Fitting a nanobody to a clostridial carrier domain

A surface that mixes oily side chains with charged ones sets two tasks at once. A binder must cover the nonpolar groups closely enough to exclude water, while leaving no charge buried without a partner. The largely helical site on this carrier domain-containing protein from Clostridium poses that problem to a nanobody. All structures and outcomes here are computed, not measured, with each effect drawn from a comparison of predicted interfaces.

Target sequence: MENDRNNKELIKNEIAEVMDKLFNIQIDEESLDEPLLGKRLKLTARDLVYLYFEIKNIWNINISEESIISGKFHTINSIITLIQEN

Starting nanobody: QVQLVESGGGLVQAGGSLRLSCAASGFISSNSIFWWYRQAPGKEREWVAAIISDGSAAWYADSVKGRFTISRDNAKNTVYLQMNSLKPEDTAVYYCNVERRKTYEWVEDYWGQGTQVTVSA

Modelled complex:
């Protein structure tokens, strides 16, 4: 429960809940590296505003505009990494 | 009660610039999202740009990315849309919107009355 694997699993489960509640999208292991704006997940740029807002409030983090532009807010796994680096 | 008043619209030639302002009266919580929308005659209203109320992040529709910049002046409780390299297809009524949200939930939103932007060839 206290190793890095368990922490990552908890973050993933929280993000999965956000994806389900906001977009009615069910996340599986194949989804974790899929582009959020890609053809499988099909989020729009507008959807990312809401996703960012929820992530920021749940984890109390500030993601820099530079991080967003550089593509660090691109996949579920990249978001997990951003949360872990907070 | 929140009221939003847009200003700064007008007539401008293609390639020109305008800066829209959205002045908010009343309480705007830190858990809010400011939006600019626009609606051209005969078209559905579409989002243009968004900024988180603390100014930490902003997003843009593909059609305006690189040309428009949304910003916020916390001291004046005002949101701006700087519009550069304007094109005739940017012609629309521009609306300011603020959404007050909780985690996972939308709670309430407020809309301004709009300001007309007309871009001539």
């Amino acid at each position: 429960m206290e190793n890095d694997r368990n922490n990552k699993e908890l973050i993933k489960n929280e993000i999965a809940e956000v994806m389900d509640k906001l977009f009615n999208i069910q996340i599986d292991e194949e989804s974790l590296d899929e582009p959020l704006l890609g053809k499988r997940l099909k989020l729009t740029a507008r959807d990312l505003v809401y996703l960012y807002f929820e992530i920021k409030n749940i984890w109390n983090i500030n993601i820099s505009e530079e991080s967003i532009i550089s593509g660090k807010f691109h996949t579920i796994n990249s978001i997990i990494t951003l949360i872990q680096e907070n | 009660q929140v009221q939003l008043v847009e200003s700064g619209g007008g007539l401008v030639q293609a390639g020109g610039s305008l800066r829209l302002s959205c002045a908010a009266s009343g309480f705007i919580s830190s858990n809010s999202i400011f939006w600019w929308y626009r609606q051209a005659p005969g078209k559905e209203r579409e989002w243009v740009a968004a900024i988180i109320s603390d100014g930490s992040a902003a997003w843009y529709a593909d059609s305006v990315k690189g040309r428009f910049t949304i910003s916020r002046d916390n001291a004046k409780n005002t949101v701006y849309l700087q519009m550069n390299s304007l094109k005739p297809e940017d012609t629309a009524v521009y609306y300011c919107n603020v959404e007050r949200r909780k985690t996972y939930e939308w709670v309430e939103d407020y809309w301004g009355q709009g300001t007309q932007v007309t871009v001539s060839a």

Numbering runs sequentially along each chain and follows no antibody convention. The starting design, which serves as the first lead, gathers Ile33, Trp35, Ile52 and Trp59 around the target's Val49, Tyr50, Tyr52 and Phe53. Its Asp54 pairs with the target's Lys56, and its Arg101 with the target's Glu54.

The predicted consequence of combining I33V, A57V and Y104V is much weaker binding. In the lead, Ile33 of CDR1 covers the target's Val49, Tyr50 and Phe53, Ala57 of CDR2 meets the target's Tyr52, and Tyr104 of CDR3 rests on the target's Val18, Lys21 and Ile58. The variant has no reliable placement. Shortening two nonpolar contact residues may leave gaps, but no single mutation can be blamed.

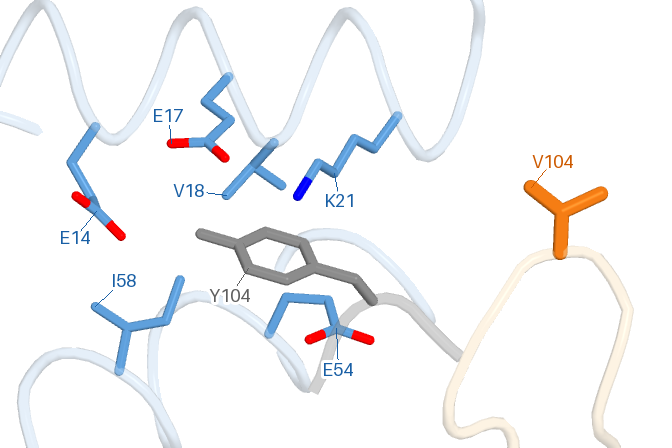
Y104V on the earlier design's pose near target Val18, Lys21 and Ile58, with the old side chain gray, the new one orange and target residues blue. Each close-up shows one of several predicted models, with close polar atoms joined by dashes; the description keeps to bonds found in a majority of the models.

According to the structural model, S56R decreases binding. Ser56 in CDR2 hydrogen-bonds to the target's Tyr52, whereas the arginine variant cannot be positioned with confidence. A long cation may be unwelcome so near the target's Lys56.

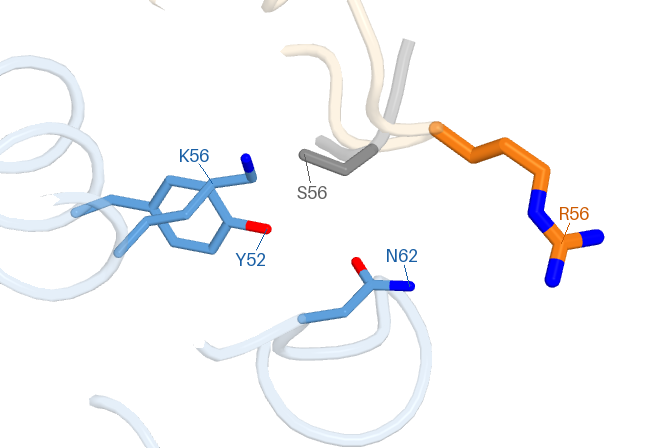
S56R with target Tyr52, Lys56 and Asn62.

The variant carrying D54Y, R101Y and Y104A is a large predicted regression from the current lead. It removes the charges that pair with the target's Lys56 and Glu54, along with the ring lying on the target's Val18 and Lys21. No dependable pose emerges to separate these losses.

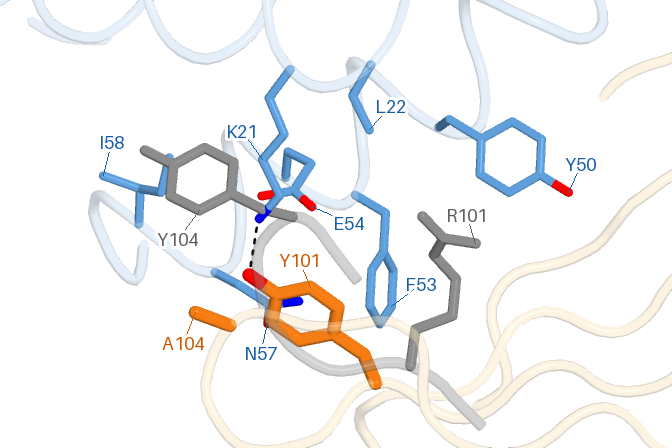
R101Y and Y104A with target Lys21, Tyr50, Phe53 and Glu54.

Y104F alone has the expected effect of roughly preserving binding. Phenylalanine keeps the packing on the target's Val18 and Lys21, though not on Ile58, which suggests that the tyrosine hydroxyl is dispensable. The lead retains tyrosine.

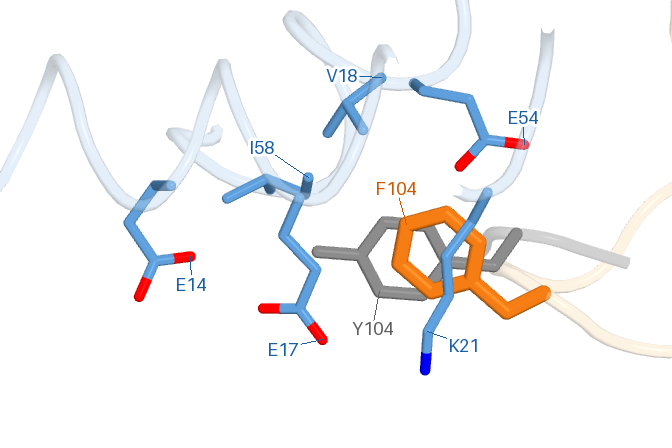
Y104F with target Val18, Lys21 and Ile58.

In the model, I52L, S56T and Y104K together reduce binding. Ile52 in CDR2 had packed against the target's Tyr52 and Phe53, and the new arrangement is uncertain. Trading the binder's ring at 104 for a cation beside the target's Lys21 could be costly, as could reshaping either CDR2 side chain.

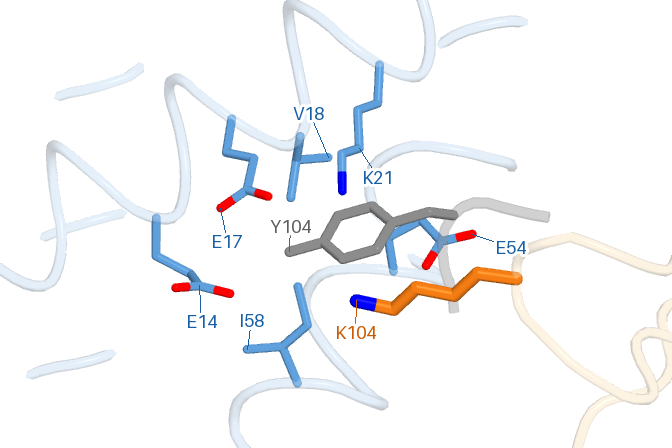
Y104K on the earlier design's pose near target Val18, Lys21 and Ile58.

With I52F, the prediction is an improvement on the current lead. Phenylalanine keeps the contacts with the target's Tyr52 and Phe53 and extends to its Lys56, although the binder's Ile33 loses touch with the target's Val49. A flat ring plausibly covers more of these aromatic neighbours and the lysine's hydrocarbon stem than isoleucine can. This variant becomes the lead.

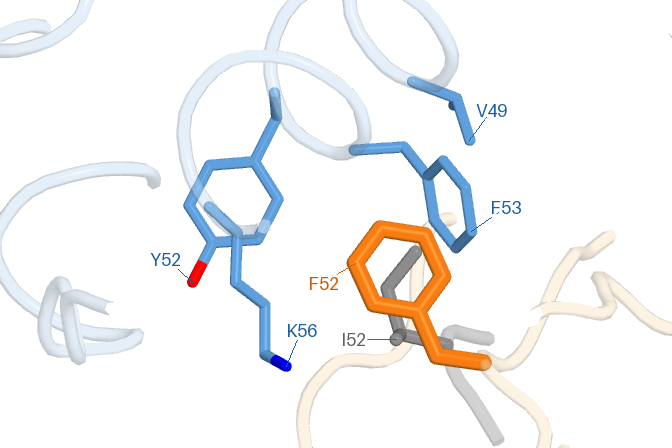
I52F with target Tyr52, Phe53 and Lys56.

The computed result of F52R is weaker binding. Of the phenylalanine's target partners, arginine retains only Phe53. The nanobody shifts, gaining some packing elsewhere but breaking the salt bridge from its Asp54 to the target's Lys56. A flexible cation seems a poor substitute beside that lysine.

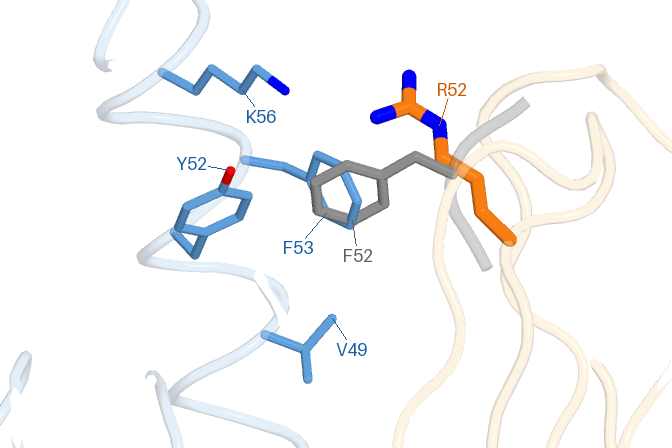
F52R with target Tyr52, Phe53 and Lys56.

The model indicates that F52W lowers binding. Tryptophan touches the same target residues, Tyr52, Phe53 and Lys56, so the contacts do not explain the loss. The larger ring system may simply fit less comfortably.

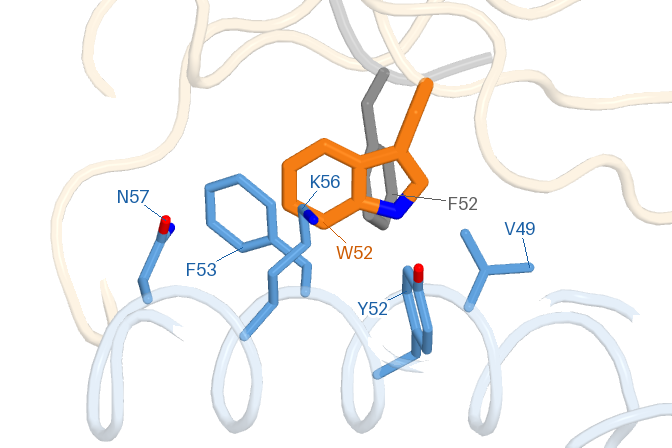
F52W with target Tyr52, Phe53 and Lys56.

Taken together, S56T, R101H and Y104N fall behind the current lead in predicted binding. Threonine only grazes the target's Lys56, as serine does in this lead. His101 stays on the target's Phe53 but gives up the salt bridge to its Glu54, while Asn104 merely brushes the target's Lys21 where tyrosine covered Val18, Lys21 and Glu54. Either CDR3 loss could account for the decline.

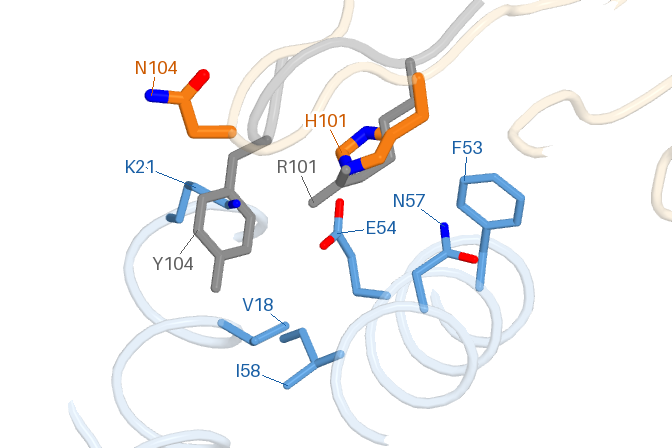
R101H and Y104N with target Val18, Lys21, Phe53 and Glu54.

The modelled consequence of W35F is essentially unchanged binding. The smaller CDR1 ring releases the target's Arg46 but holds its Val49 and Tyr50. The binder's Ile33 and Ala50 gain packing on the target's Val49, and its Asn31 on the target's Phe53, perhaps in compensation. Trp35 stays in the lead.

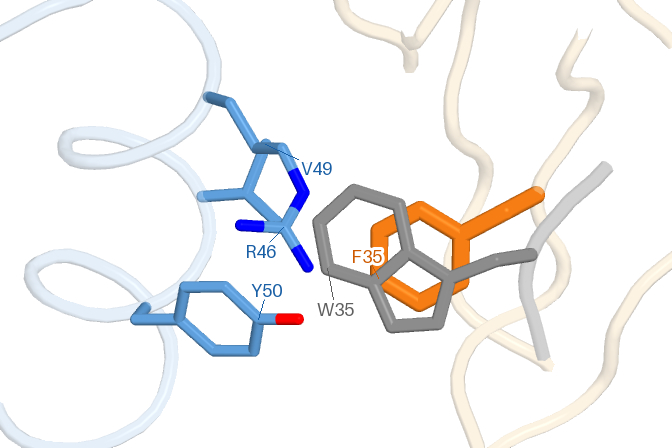
W35F with target Arg46, Val49 and Tyr50.

By the model's account, F52H diminishes binding. Histidine keeps the target's Phe53 but leaves its Tyr52 and Lys56, and the pose moves. The binder's Glu99 gains a salt bridge to the target's Arg46, while its Arg101 loses the one to the target's Glu54. Aromatic character alone seems insufficient at binder position 52, where phenylalanine's size and nonpolar face may both matter.

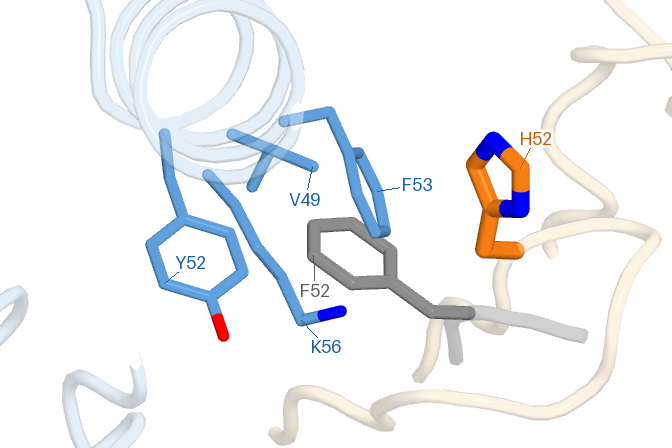
F52H with target Tyr52, Phe53 and Lys56.

The combination of S56F, A58V and Y104W is a large step back from the current lead in the prediction. Ser56 and Ala58 only skim the target's Lys56 and Glu65, respectively, while Tyr104 is already well packed. All three grow, and the complex has no trustworthy pose. Crowding is possible but cannot be localized.

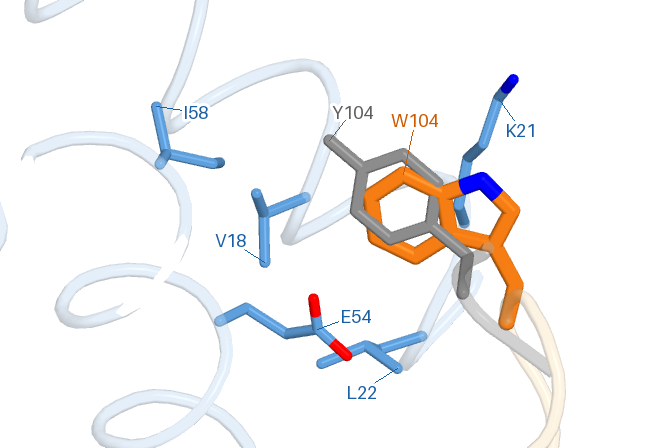
Y104W with target Val18, Lys21 and Glu54.

The expected outcome of I33P is a severe weakening of binding. Isoleucine lies on the target's Tyr50 and Phe53, and with proline the model finds no convincing placement. Proline has less reach, lacks an amide hydrogen and constrains the backbone, so it may disturb both this packing and the shape of CDR1.

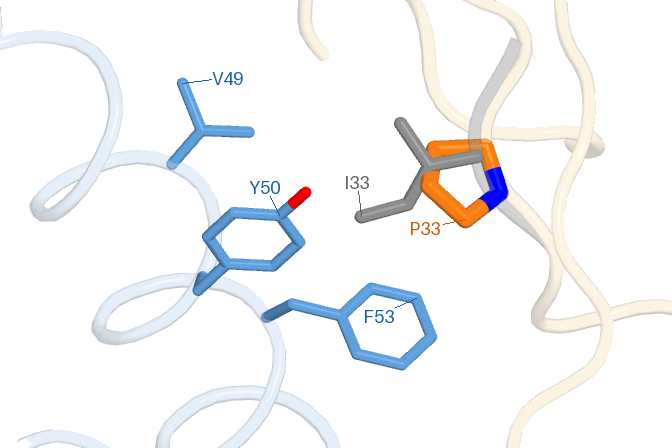
I33P on the earlier design's pose near target Val49, Tyr50 and Phe53.

According to the prediction, N31M, A50G and Y104E jointly cut binding sharply. The binder's Asn31 lightly touches the target's Phe53 and Asn57, and its Ala50 the target's Val49. Glutamate at 104 would bring a negative charge toward the target's Val18 and Glu54, a plausible liability, but the pose is unresolved and the other mutations may contribute.

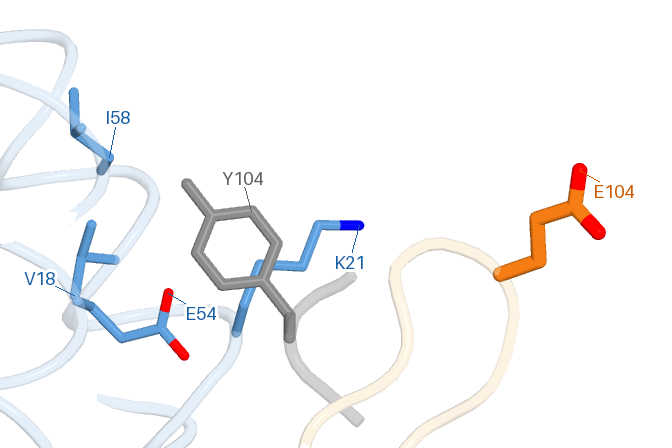
Y104E on the earlier design's pose near target Val18, Lys21 and Glu54.

A variant with I33M, A57V and E99I is computed to bind far less well than the current lead. Isoleucine cannot reproduce the hydrogen bond from Glu99 in CDR3 to the target's Tyr50, and Met33 alters the packing partner of that same ring. Val57 adds bulk near the target's Tyr52. With no settled pose, their shares remain unknown.

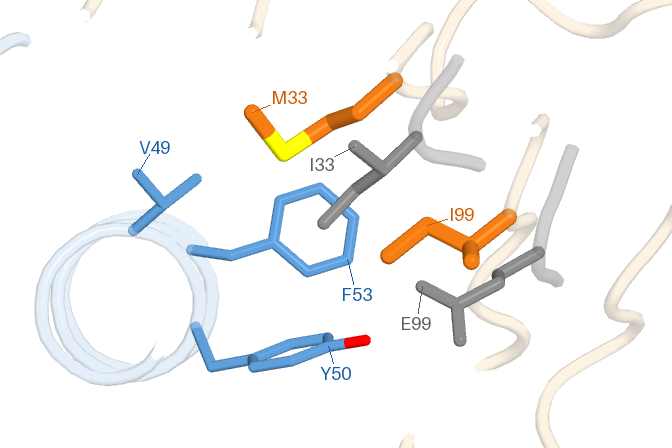
I33M and E99I with target Val49, Tyr50 and Phe53.

The predicted effect of W35M, A58R and Y104D is weakened binding. Arg58 turns a glancing contact with the target's Glu65 into a salt bridge, and small gains appear elsewhere. However, Met35 only brushes the target's Tyr50 and Asp104 its Lys21. The new ion pair apparently cannot repay the loss of two well-packed aromatic side chains.

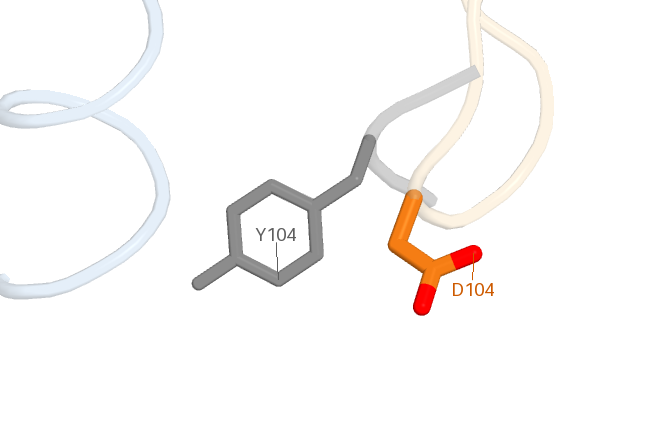
Y104D, with the old binder laid onto the new pose and no target residue near enough to draw.

In the structural model, S32F leaves binding about where it was. Both side chains at this CDR1 position only graze the target's Phe53, so the added ring seems to find little to cover. The binder's Ile33 regains the target's Val49, but the mutation is not kept.

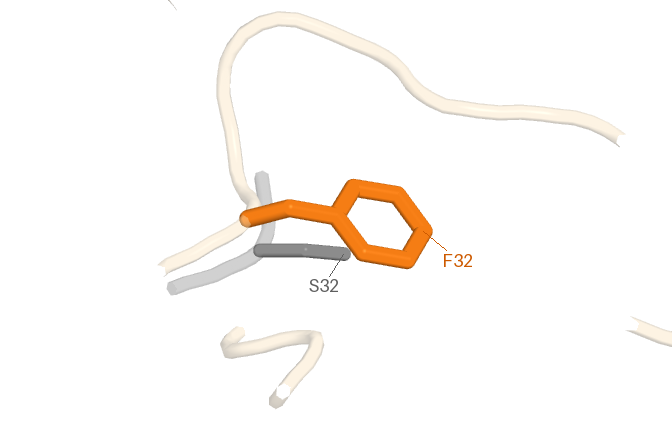
S32F, with no target residue near enough to draw.

T103R brings a predicted advance over the current lead. Threonine at this CDR3 position has no steady partner, whereas arginine forms a salt bridge with the target's Glu54 and packs along its Asn57 and Ile58. The binder's Arg101 relinquishes its own bridge to that glutamate, so the benefit probably lies in added packing or a better-placed charge. The binder's Ile33 also recovers the target's Val49. The mutation is carried forward.

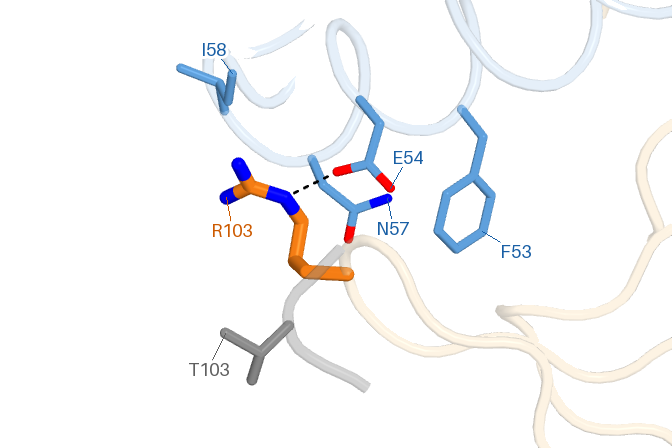
T103R with target Glu54, Asn57 and Ile58.

The computed consequence of A57P, K102L and Y104F is strengthened binding. Pro57 keeps alanine's contact with the target's Tyr52 and adds its Glu65 and Ile68. Leu102, like the lysine, barely meets the target's Phe53 and Glu54. Phe104 preserves what tyrosine does in this lead, packing on the target's Val18, Lys21, Leu22 and Glu54, with a backbone hydrogen bond to the glutamate. Proline's wider contact is an appealing explanation, but no variant isolates it. All three mutations are retained.

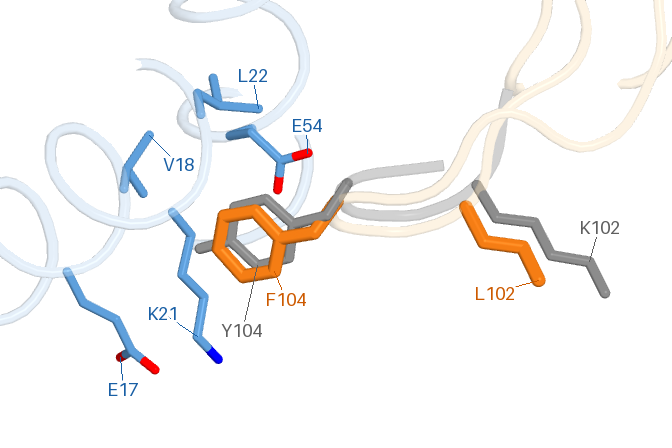
Y104F and K102L with target Val18, Lys21, Leu22 and Glu54.

The best design overall thus carries I52F, A57P, K102L, T103R and Y104F. Its predicted binding is far better than that of the start, and its modelled interface is moderately confident.

Final nanobody: QVQLVESGGGLVQAGGSLRLSCAASGFISSNSIFWWYRQAPGKEREWVAAIFSDGSPAWYADSVKGRFTISRDNAKNTVYLQMNSLKPEDTAVYYCNVERRLRFEWVEDYWGQGTQVTVSA

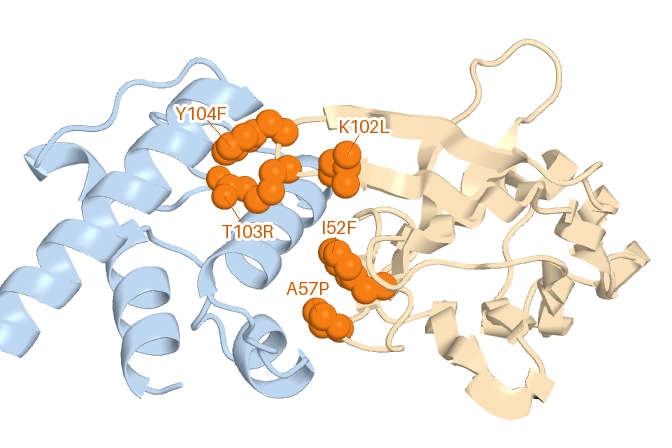
The final complex, with the target pale blue, the binder pale orange and side chains that differ from the start as orange spheres.

The predictions favor close nonpolar cover of the target's Val49, Tyr50, Tyr52 and Phe53. On the binder, that means phenylalanine at 52, isoleucine at 33 and tryptophan or phenylalanine at 35, with Trp59 and Pro57 extending the cover to the target's Ile68. Tyrosine or phenylalanine at binder position 104 suits the neighbouring patch around the target's Val18 and Lys21.

Around this core, they favor arginine at binder position 103, reaching the target's Glu54. The final model also keeps the binder's Asp54 paired with the target's Lys56, and its Tyr37 and Glu99 hydrogen-bonded to the target's Arg46 and Tyr50, respectively, though none of these is tested alone. The predictions disfavor proline at binder position 33, arginine at 56, and arginine, histidine or tryptophan at 52. Small, charged or oversized replacements at 104 also warrant caution, although that evidence comes only from combined mutations.